Student: The target is a DUF3227 domain-containing protein from a Candidatus Bathyarchaeota archaeon.

Target sequence: MGLVRMACGEDKEIIEVFRNVFRRVISSCLGGSVVEAVLFLLRERLRRDPFEVLWDDPKAFYSEMFRVFGDGAKVLVSVLVVGINNKYGLREDPSRLLEVMRSGQGSPDYVRSFMRRVAEVAGGE

Starting minibinder: DDEVEELLEEFEDLIIKFLIKIFRELIKFLFRLKDRKFSDPEDEEEYKRLFKRVVKFATIVLDMIIKLGDPEYADELLKLESEVDYIYLQD

In silico complex, binder last:
């Protein structure tokens, strides 16, 4: 059984909740149209749901963000993490998350743990 | 407090550059769609819907850039507006 194909309903549920959190947080900071434009560009370049790529391969996700947005990718991730912390009371370090995504060290386990924590606090809404 | 304020300043400096990059990527995508030839009418209709959606995104992003009104980017804004005008004139 392939791990990707055996991604259970829990993984898909986490991804869906995280996608909604991403939309809410970034929309409150940058506007809904920016959010949709970003997601559109990422989907076009990744050829997949960007949040499935984030779950499977955070380094690939960040690399594509960087290719499209340059230093804007760093800003977007930082805004997301700070916004999530403020909205949901988490204490994730934006620099730590960025380094894990860029280097690939500890990824995807670290990023999945973050996405799961976000889904747990936001999913209870 | 100083760290948060510094992040906000960095964000403000980068947001217009970020929006311009988004806009330019949307425009590049629109040019690819306009140049695409379609032999299947269903494919053409799907691409027409996609084209309108992306034009809407580009228009909204451009409006945000204009509303920021940063004089440092005034020349860049003129270039962006001319690219949009070109696309609209071909519709």

Tutor: Every structure and effect on binding here is computed, a judgment from how a prediction model rates the interface rather than a measurement.

Student: What does L26I do to the binder?

Tutor: It ranks lower. L26, in the binder's first helix, rests against the target's F40 and L41, and with isoleucine the complex can't be placed reliably. Isoleucine is just as hydrophobic but branches closer to the backbone, so shape probably matters here.

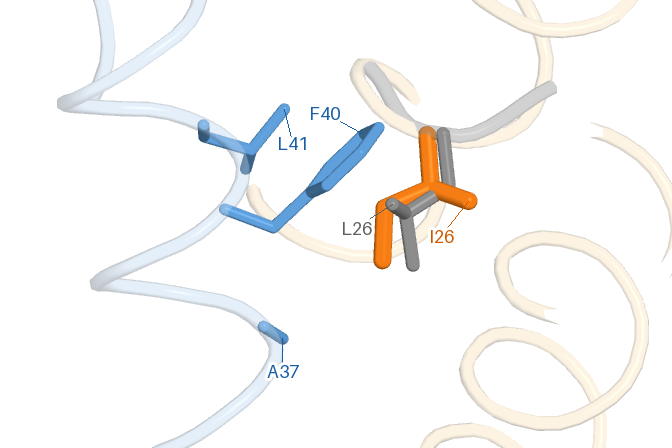
Binder mutation L26I beside target A37, F40 and L41, with the old side chain gray, the new one orange and the target's residues blue. In every panel, a dashed line is a polar contact in that particular model; the text follows the consensus of the predictions, so the two can differ.

Student: And L26E, at the same position?

Tutor: Computed binding goes down, again without a trustworthy arrangement. Glutamate would bring a charge against the target's nonpolar F40 and L41, which is likely costly. Neither replacement seems to fit as leucine does.

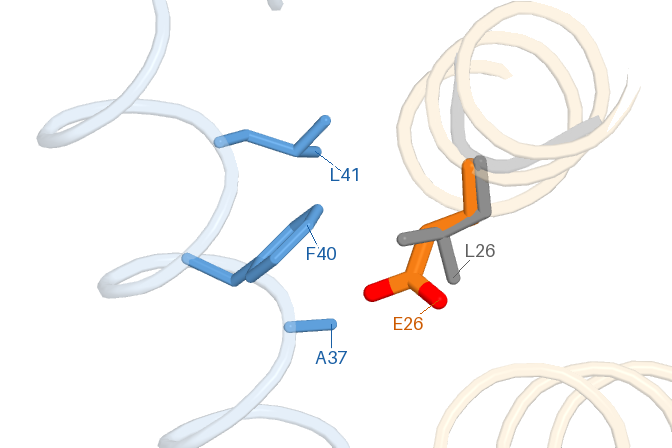
L26E with target A37, F40 and L41.

Student: What about F18S?

Tutor: It is predicted to impair binding. The ring of F18, also in the first helix, lies against the target's F69, G72 and L76. The serine version has no dependable placement, plausibly because so small and polar a side chain leaves that hydrophobic surface unfilled.

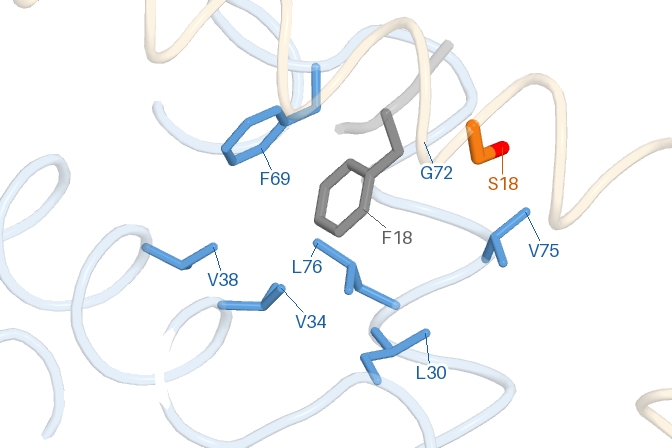
F18S among target residues including F69, G72 and L76.

Student: How does L14F fare?

Tutor: It ranks about level with the start, which we keep. The first helix's L14 touches the target's V75, whereas phenylalanine meets D71. One contact seems to be traded for another with no net gain.

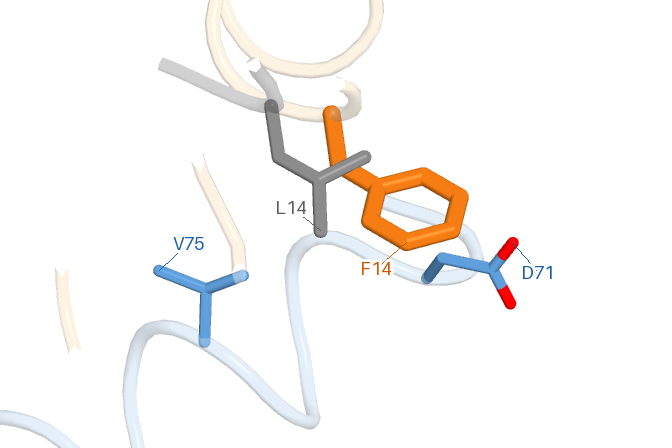
L14F with target D71 and V75.

Student: What happens with I60M, in the second helix?

Tutor: It comes out ahead in the prediction and becomes the best design so far. Both side chains touch the target's S33, while elsewhere the binder's E25 gains contact with the target's V68. Flexible methionine may let the helices settle a little differently, though the local contact doesn't explain the gain.

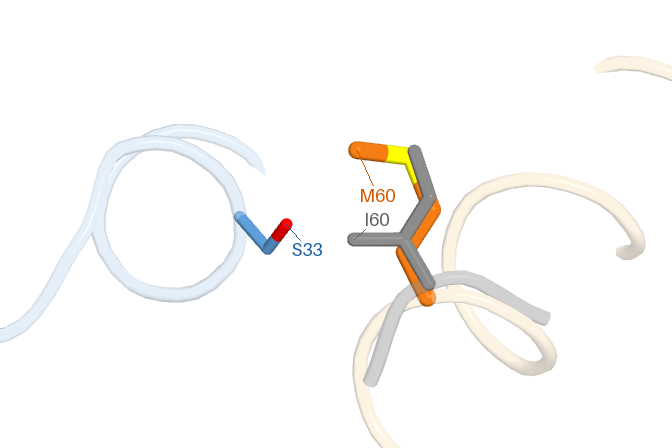
I60M with target S33.

Student: Suppose we add V4L, E25W, F29M and M64T together.

Tutor: The modelled interface deteriorates sharply. Beforehand, the binder's V4 touches the target's C29 and V82, E25 meets L41 and V68, F29 meets F40 and E44, and M64 meets V34. Afterwards no arrangement is convincing. Added bulk at 25 or the lost ring at 29 could contribute, but the mutations can't be judged separately.

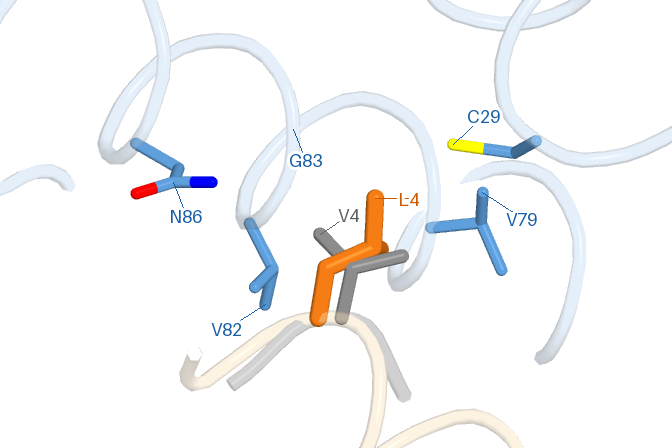
V4L with target residues including C29 and V82.

Student: What does L14H give?

Tutor: It ranks much lower. In the best design so far, L14 lies against the target's D71 and V75, and histidine leaves the docking uncertain. Since phenylalanine is tolerated, the trouble is more likely histidine's polarity than its ring.

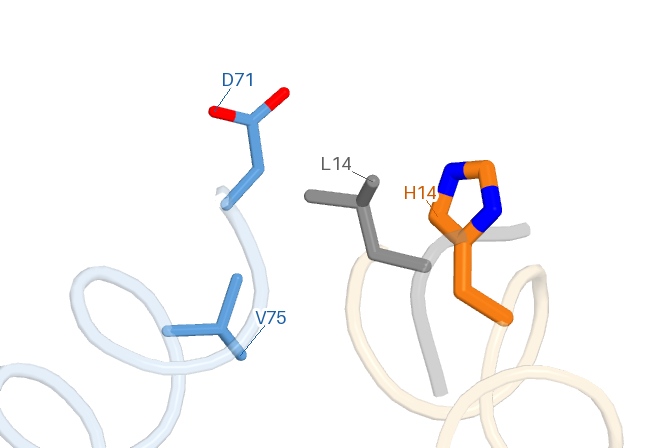
L14H with target D71 and V75.

Student: How about E3Q, L7F, L26F and F57Y as a set?

Tutor: Computed binding falls steeply. The binder's E3 had touched the target's N86, and L7 had covered S78, V79 and V82. Its L26 and F57 shared the target's F40, also reaching L41 and E36 respectively. The new complex is too uncertain to read. Enlarging several packed side chains might crowd the interface, but no single culprit can be named.

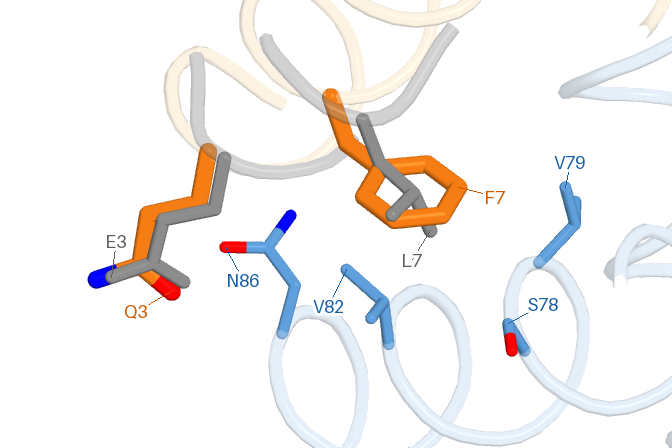
L7F and E3Q with target S78, V79, V82 and N86.

Student: What is the effect of F29I?

Tutor: It comes out behind in the prediction. The first helix's F29 lies against the target's F40 and E44, while isoleucine only grazes F40 and L41. A broad aromatic ring apparently covers this spot better than a short, branched side chain.

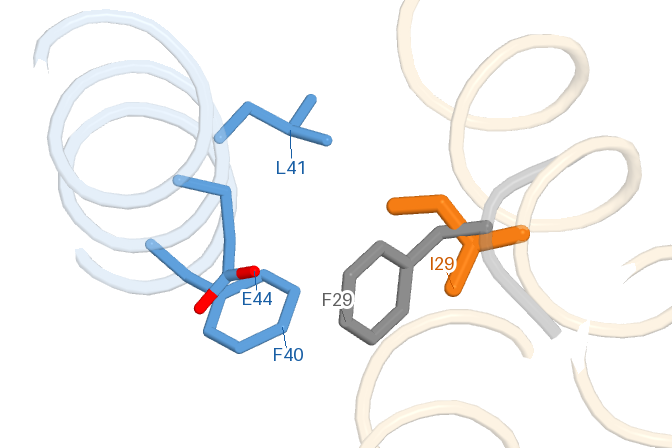
F29I with target F40, L41 and E44.

Student: And L8Y?

Tutor: It is predicted to impair binding severely. L8, early in the first helix, only brushes the target's C29, L30 and V79, yet tyrosine leaves no reliable docking. There may be too little room for a large ring with a polar tip, so a light contact needn't mean a free position.

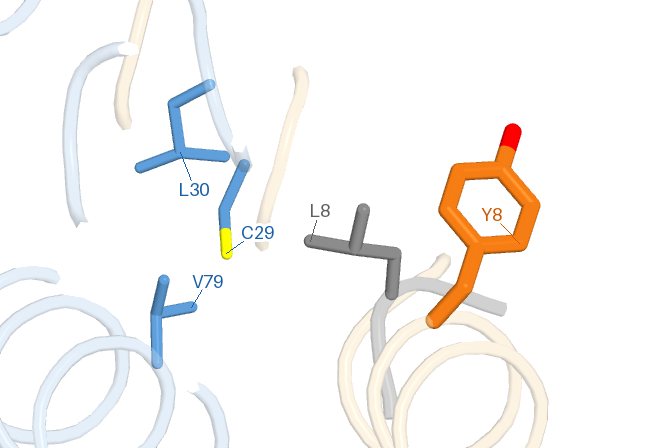
L8Y with target C29, L30 and V79.

Student: Where does M64E land?

Tutor: It ranks higher and is carried forward with I60M. In the second helix, M64 touches the target's V34, whereas glutamate just skims S33. Elsewhere, the binder's L19 picks up V34, I22 reaches V38, and D1 forms a backbone hydrogen bond with N86, although V4 loses the target's C29. The benefit may come from this wider resettling, since glutamate itself does little at the interface.

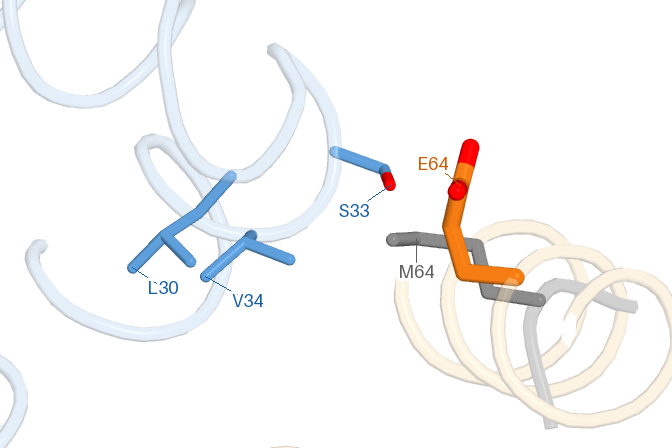
M64E with target L30, S33 and V34.

Student: What about the binder's P71L?

Tutor: Computed binding goes down. This loop position has no lasting contact with the target as either proline or leucine, so contacts don't explain it. Proline's rigidity may help hold the binder's own shape.

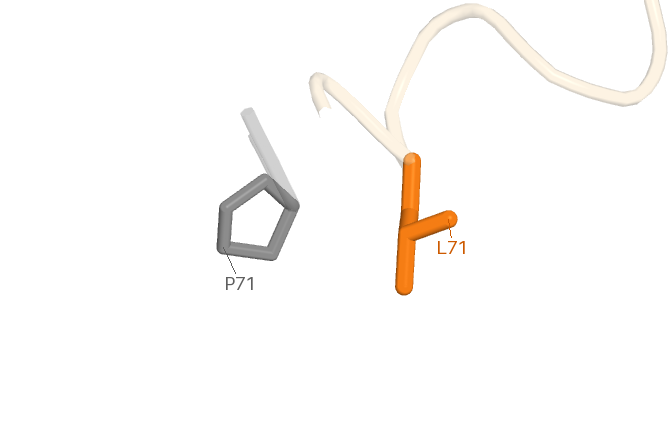
P71L, with no target residue close enough to be drawn.

Student: What does L8D do?

Tutor: The modelled interface deteriorates badly, with no credible placement. Aspartate would put a charge where leucine lightly meets the target's C29, L30 and V79. Taken with tyrosine, this suggests that position 8 suits a medium-sized, nonpolar side chain.

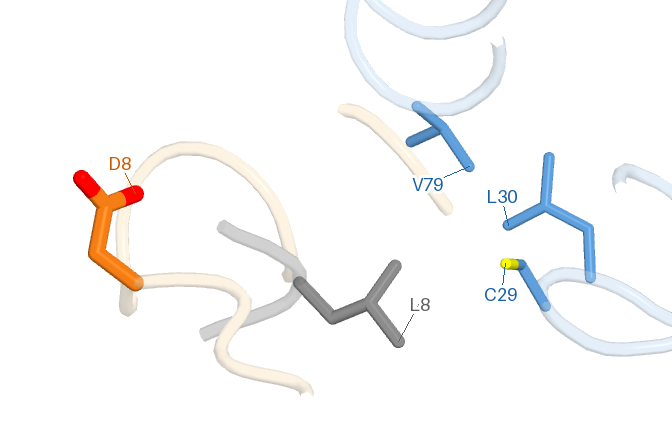
L8D laid onto the earlier design's pose, with target C29, L30 and V79.

Student: Take D1H, K21E, E25D and F29L together.

Tutor: That design ranks far lower. In the best design so far, D1 has its backbone hydrogen bond to the target's N86, K21 lies along V68 and F69, and F29 meets F40 and E44. The binder's E25 touches L41 and V68 and forms a salt bridge with R45. The variant's docking is unresolved. Aspartate may be too short for that bridge, and position 21 reverses its charge, but the blame can't be divided.

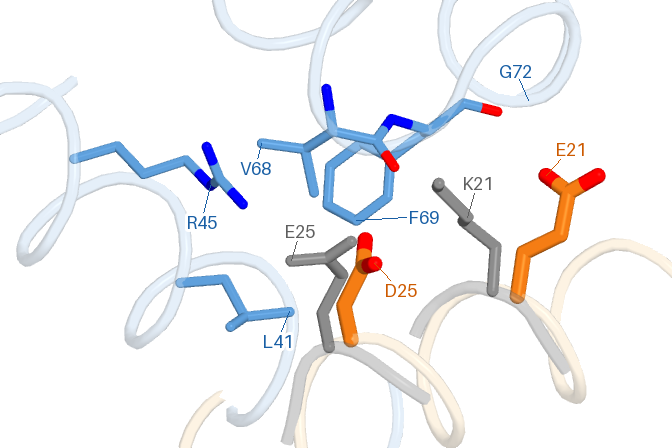
E25D and K21E with target residues including L41, R45, V68 and F69.

Student: And the combination E3W, V4W, E25F and V54W?

Tutor: It comes out far behind in the prediction. The binder's W3 extends from the target's V82 to C29, G83 and N86 as well, and W4 swaps V82 and N86 for C29, L30 and V79. W54 keeps F40, and F25 keeps L41 and V68 but cannot make the salt bridge to R45.

Student: What changes around them?

Tutor: The binder's F18 gains the target's L30, and L26 gains A37. However, D1 loses its hydrogen bond to N86, L7 loses S78 and F11 loses V75. The large rings may shift the first helix from its seat. Whichever mutations are responsible, touching more of the target doesn't guarantee a better prediction.

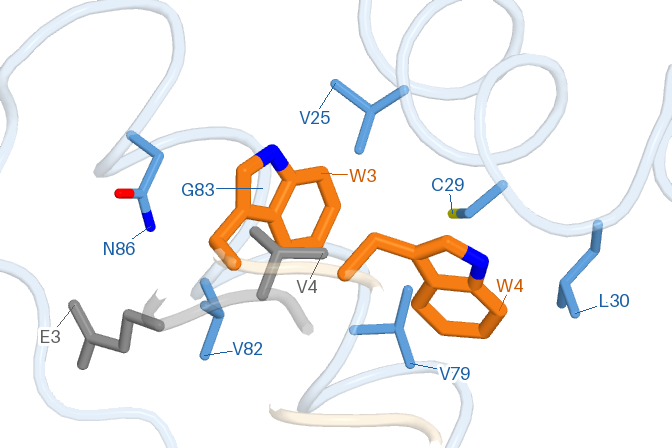
E3W and V4W with target residues including C29, L30, V79, V82 and N86.

Student: What does F29L do on its own?

Tutor: It is predicted to impair binding. Leucine keeps the target's F40 but loses E44, and a new contact between the binder's R53 and F40 doesn't make up for the change. Isoleucine also misses E44, which supports the idea that position 29 benefits from the ring's reach.

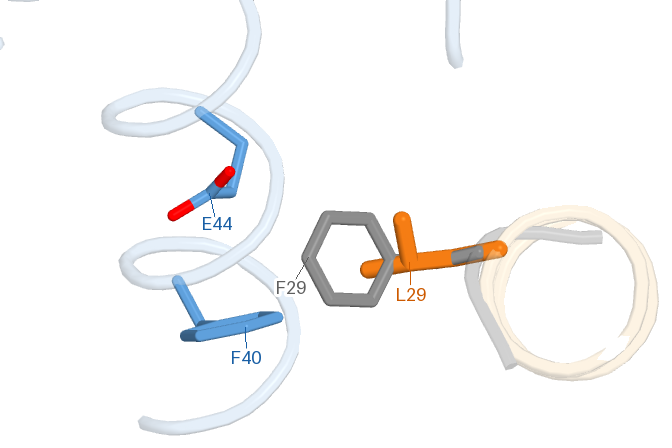
F29L with target F40 and E44.

Student: How do F11D, E25M, R53A and M60T fare together?

Tutor: Computed binding drops a long way, and the complex can't be positioned with confidence. The binder's F11 had covered the target's K74, V75 and S78, and E25 had met L41, V68 and R45. Its R53 had grazed F40, and M60 had touched S33. Replacing a packed ring with a charge and removing a salt bridge both look costly, though neither is isolated here.

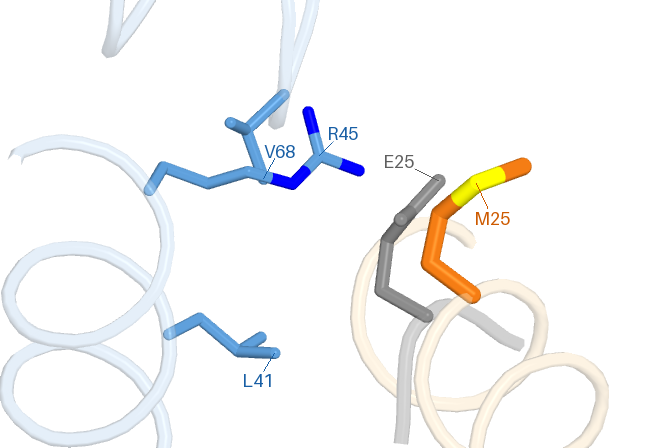
E25M laid onto the earlier design's pose, with target L41, R45 and V68.

Student: What about V4I, I16E, K21R and F57I?

Tutor: The modelled interface improves, and all four join the best design so far. The binder's I4 keeps the target's V82 and trades N86 for C29. R21 still lies on F69 and now hydrogen bonds to the backbone of R67 and V68, a job that suits arginine's guanidinium group. I57 keeps E36 and F40 and adds A37. Position 16 has no regular target contact before or after.

Student: Can any one of them take the credit?

Tutor: No, because they arrive together, and the surroundings shift too. The binder's L8 now sits against the target's V79 and V61 against S33, while L19 loses V34 and I22 loses V38.

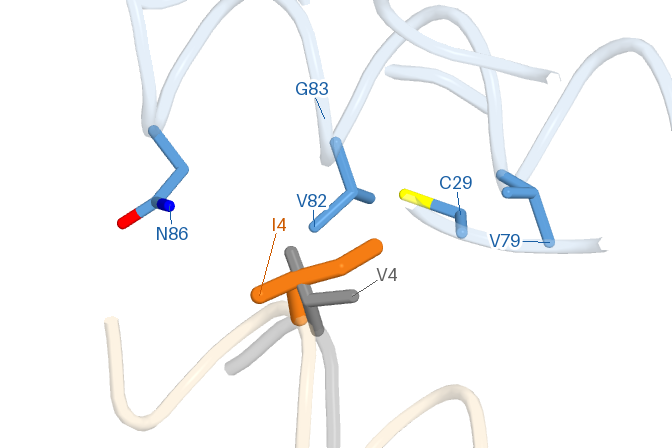
V4I with target residues including C29, V82 and N86.

Student: And L50K?

Tutor: Computed binding is essentially unchanged, so L50 stays. Lysine at this second-helix position keeps leucine's contact with the target's F40 and adds a salt bridge to E44, while the binder's R53 forms one with E36. Such pairs may gain little because the charges are already well satisfied by water.

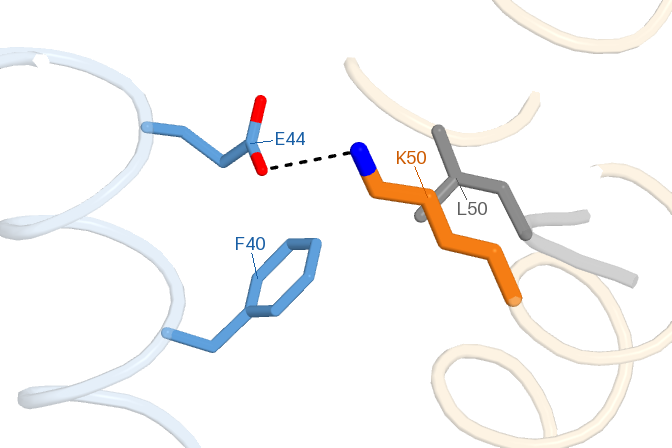
L50K with target F40 and E44.

Student: Which design is best overall?

Tutor: The one carrying V4I, I16E, K21R, F57I, I60M and M64E. It ranks far higher than the start, and its interface is predicted with confidence.

Final sequence: DDEIEELLEEFEDLIEKFLIRIFRELIKFLFRLKDRKFSDPEDEEEYKRLFKRVVKIATMVLDEIIKLGDPEYADELLKLESEVDYIYLQD

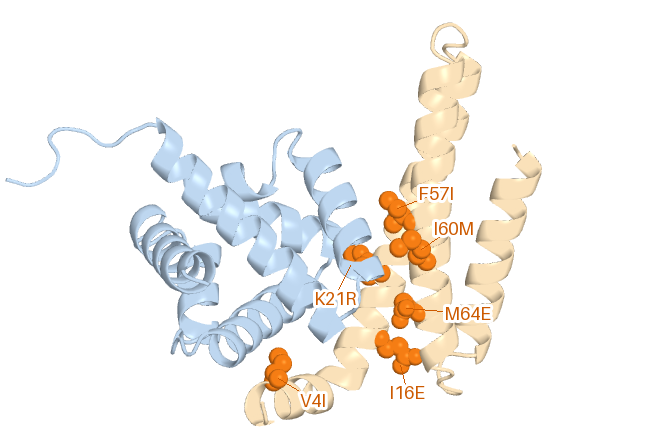
The whole final complex, with the target pale blue, the binder pale orange and side chains that differ from the start as orange spheres.

Student: So what does this target want from a binder?

Tutor: The predictions favor a well-fitted hydrophobic stripe along the first helix. The binder's I4, L7, L8, F11, L14 and I15 cover the target's C29, L30, V75, S78, V79 and V82. F18 sits among V34, V38, F69, G72 and L76, with I22 also on F69. The target's F40 is surrounded by the binder's L26, F29, L50, V54 and I57, while M60 and V61 meet S33.

Single mutations support leucine at 8 and 26, phenylalanine at 18 and 29, a nonpolar residue at 14, methionine at 60, glutamate at 64 and the loop proline at 71. The model also favors a design with R21 reaching the target's backbone and E25 paired with its R45, though neither is tested alone.

Student: And what should I avoid?

Tutor: The predictions go against polar or charged residues within the hydrophobic stripe, smaller side chains in place of the rings at 18 and 29, and several bulky additions at once. Extra contacts or salt bridges alone don't ensure better computed binding, and even a swap as mild as leucine to isoleucine can lower it.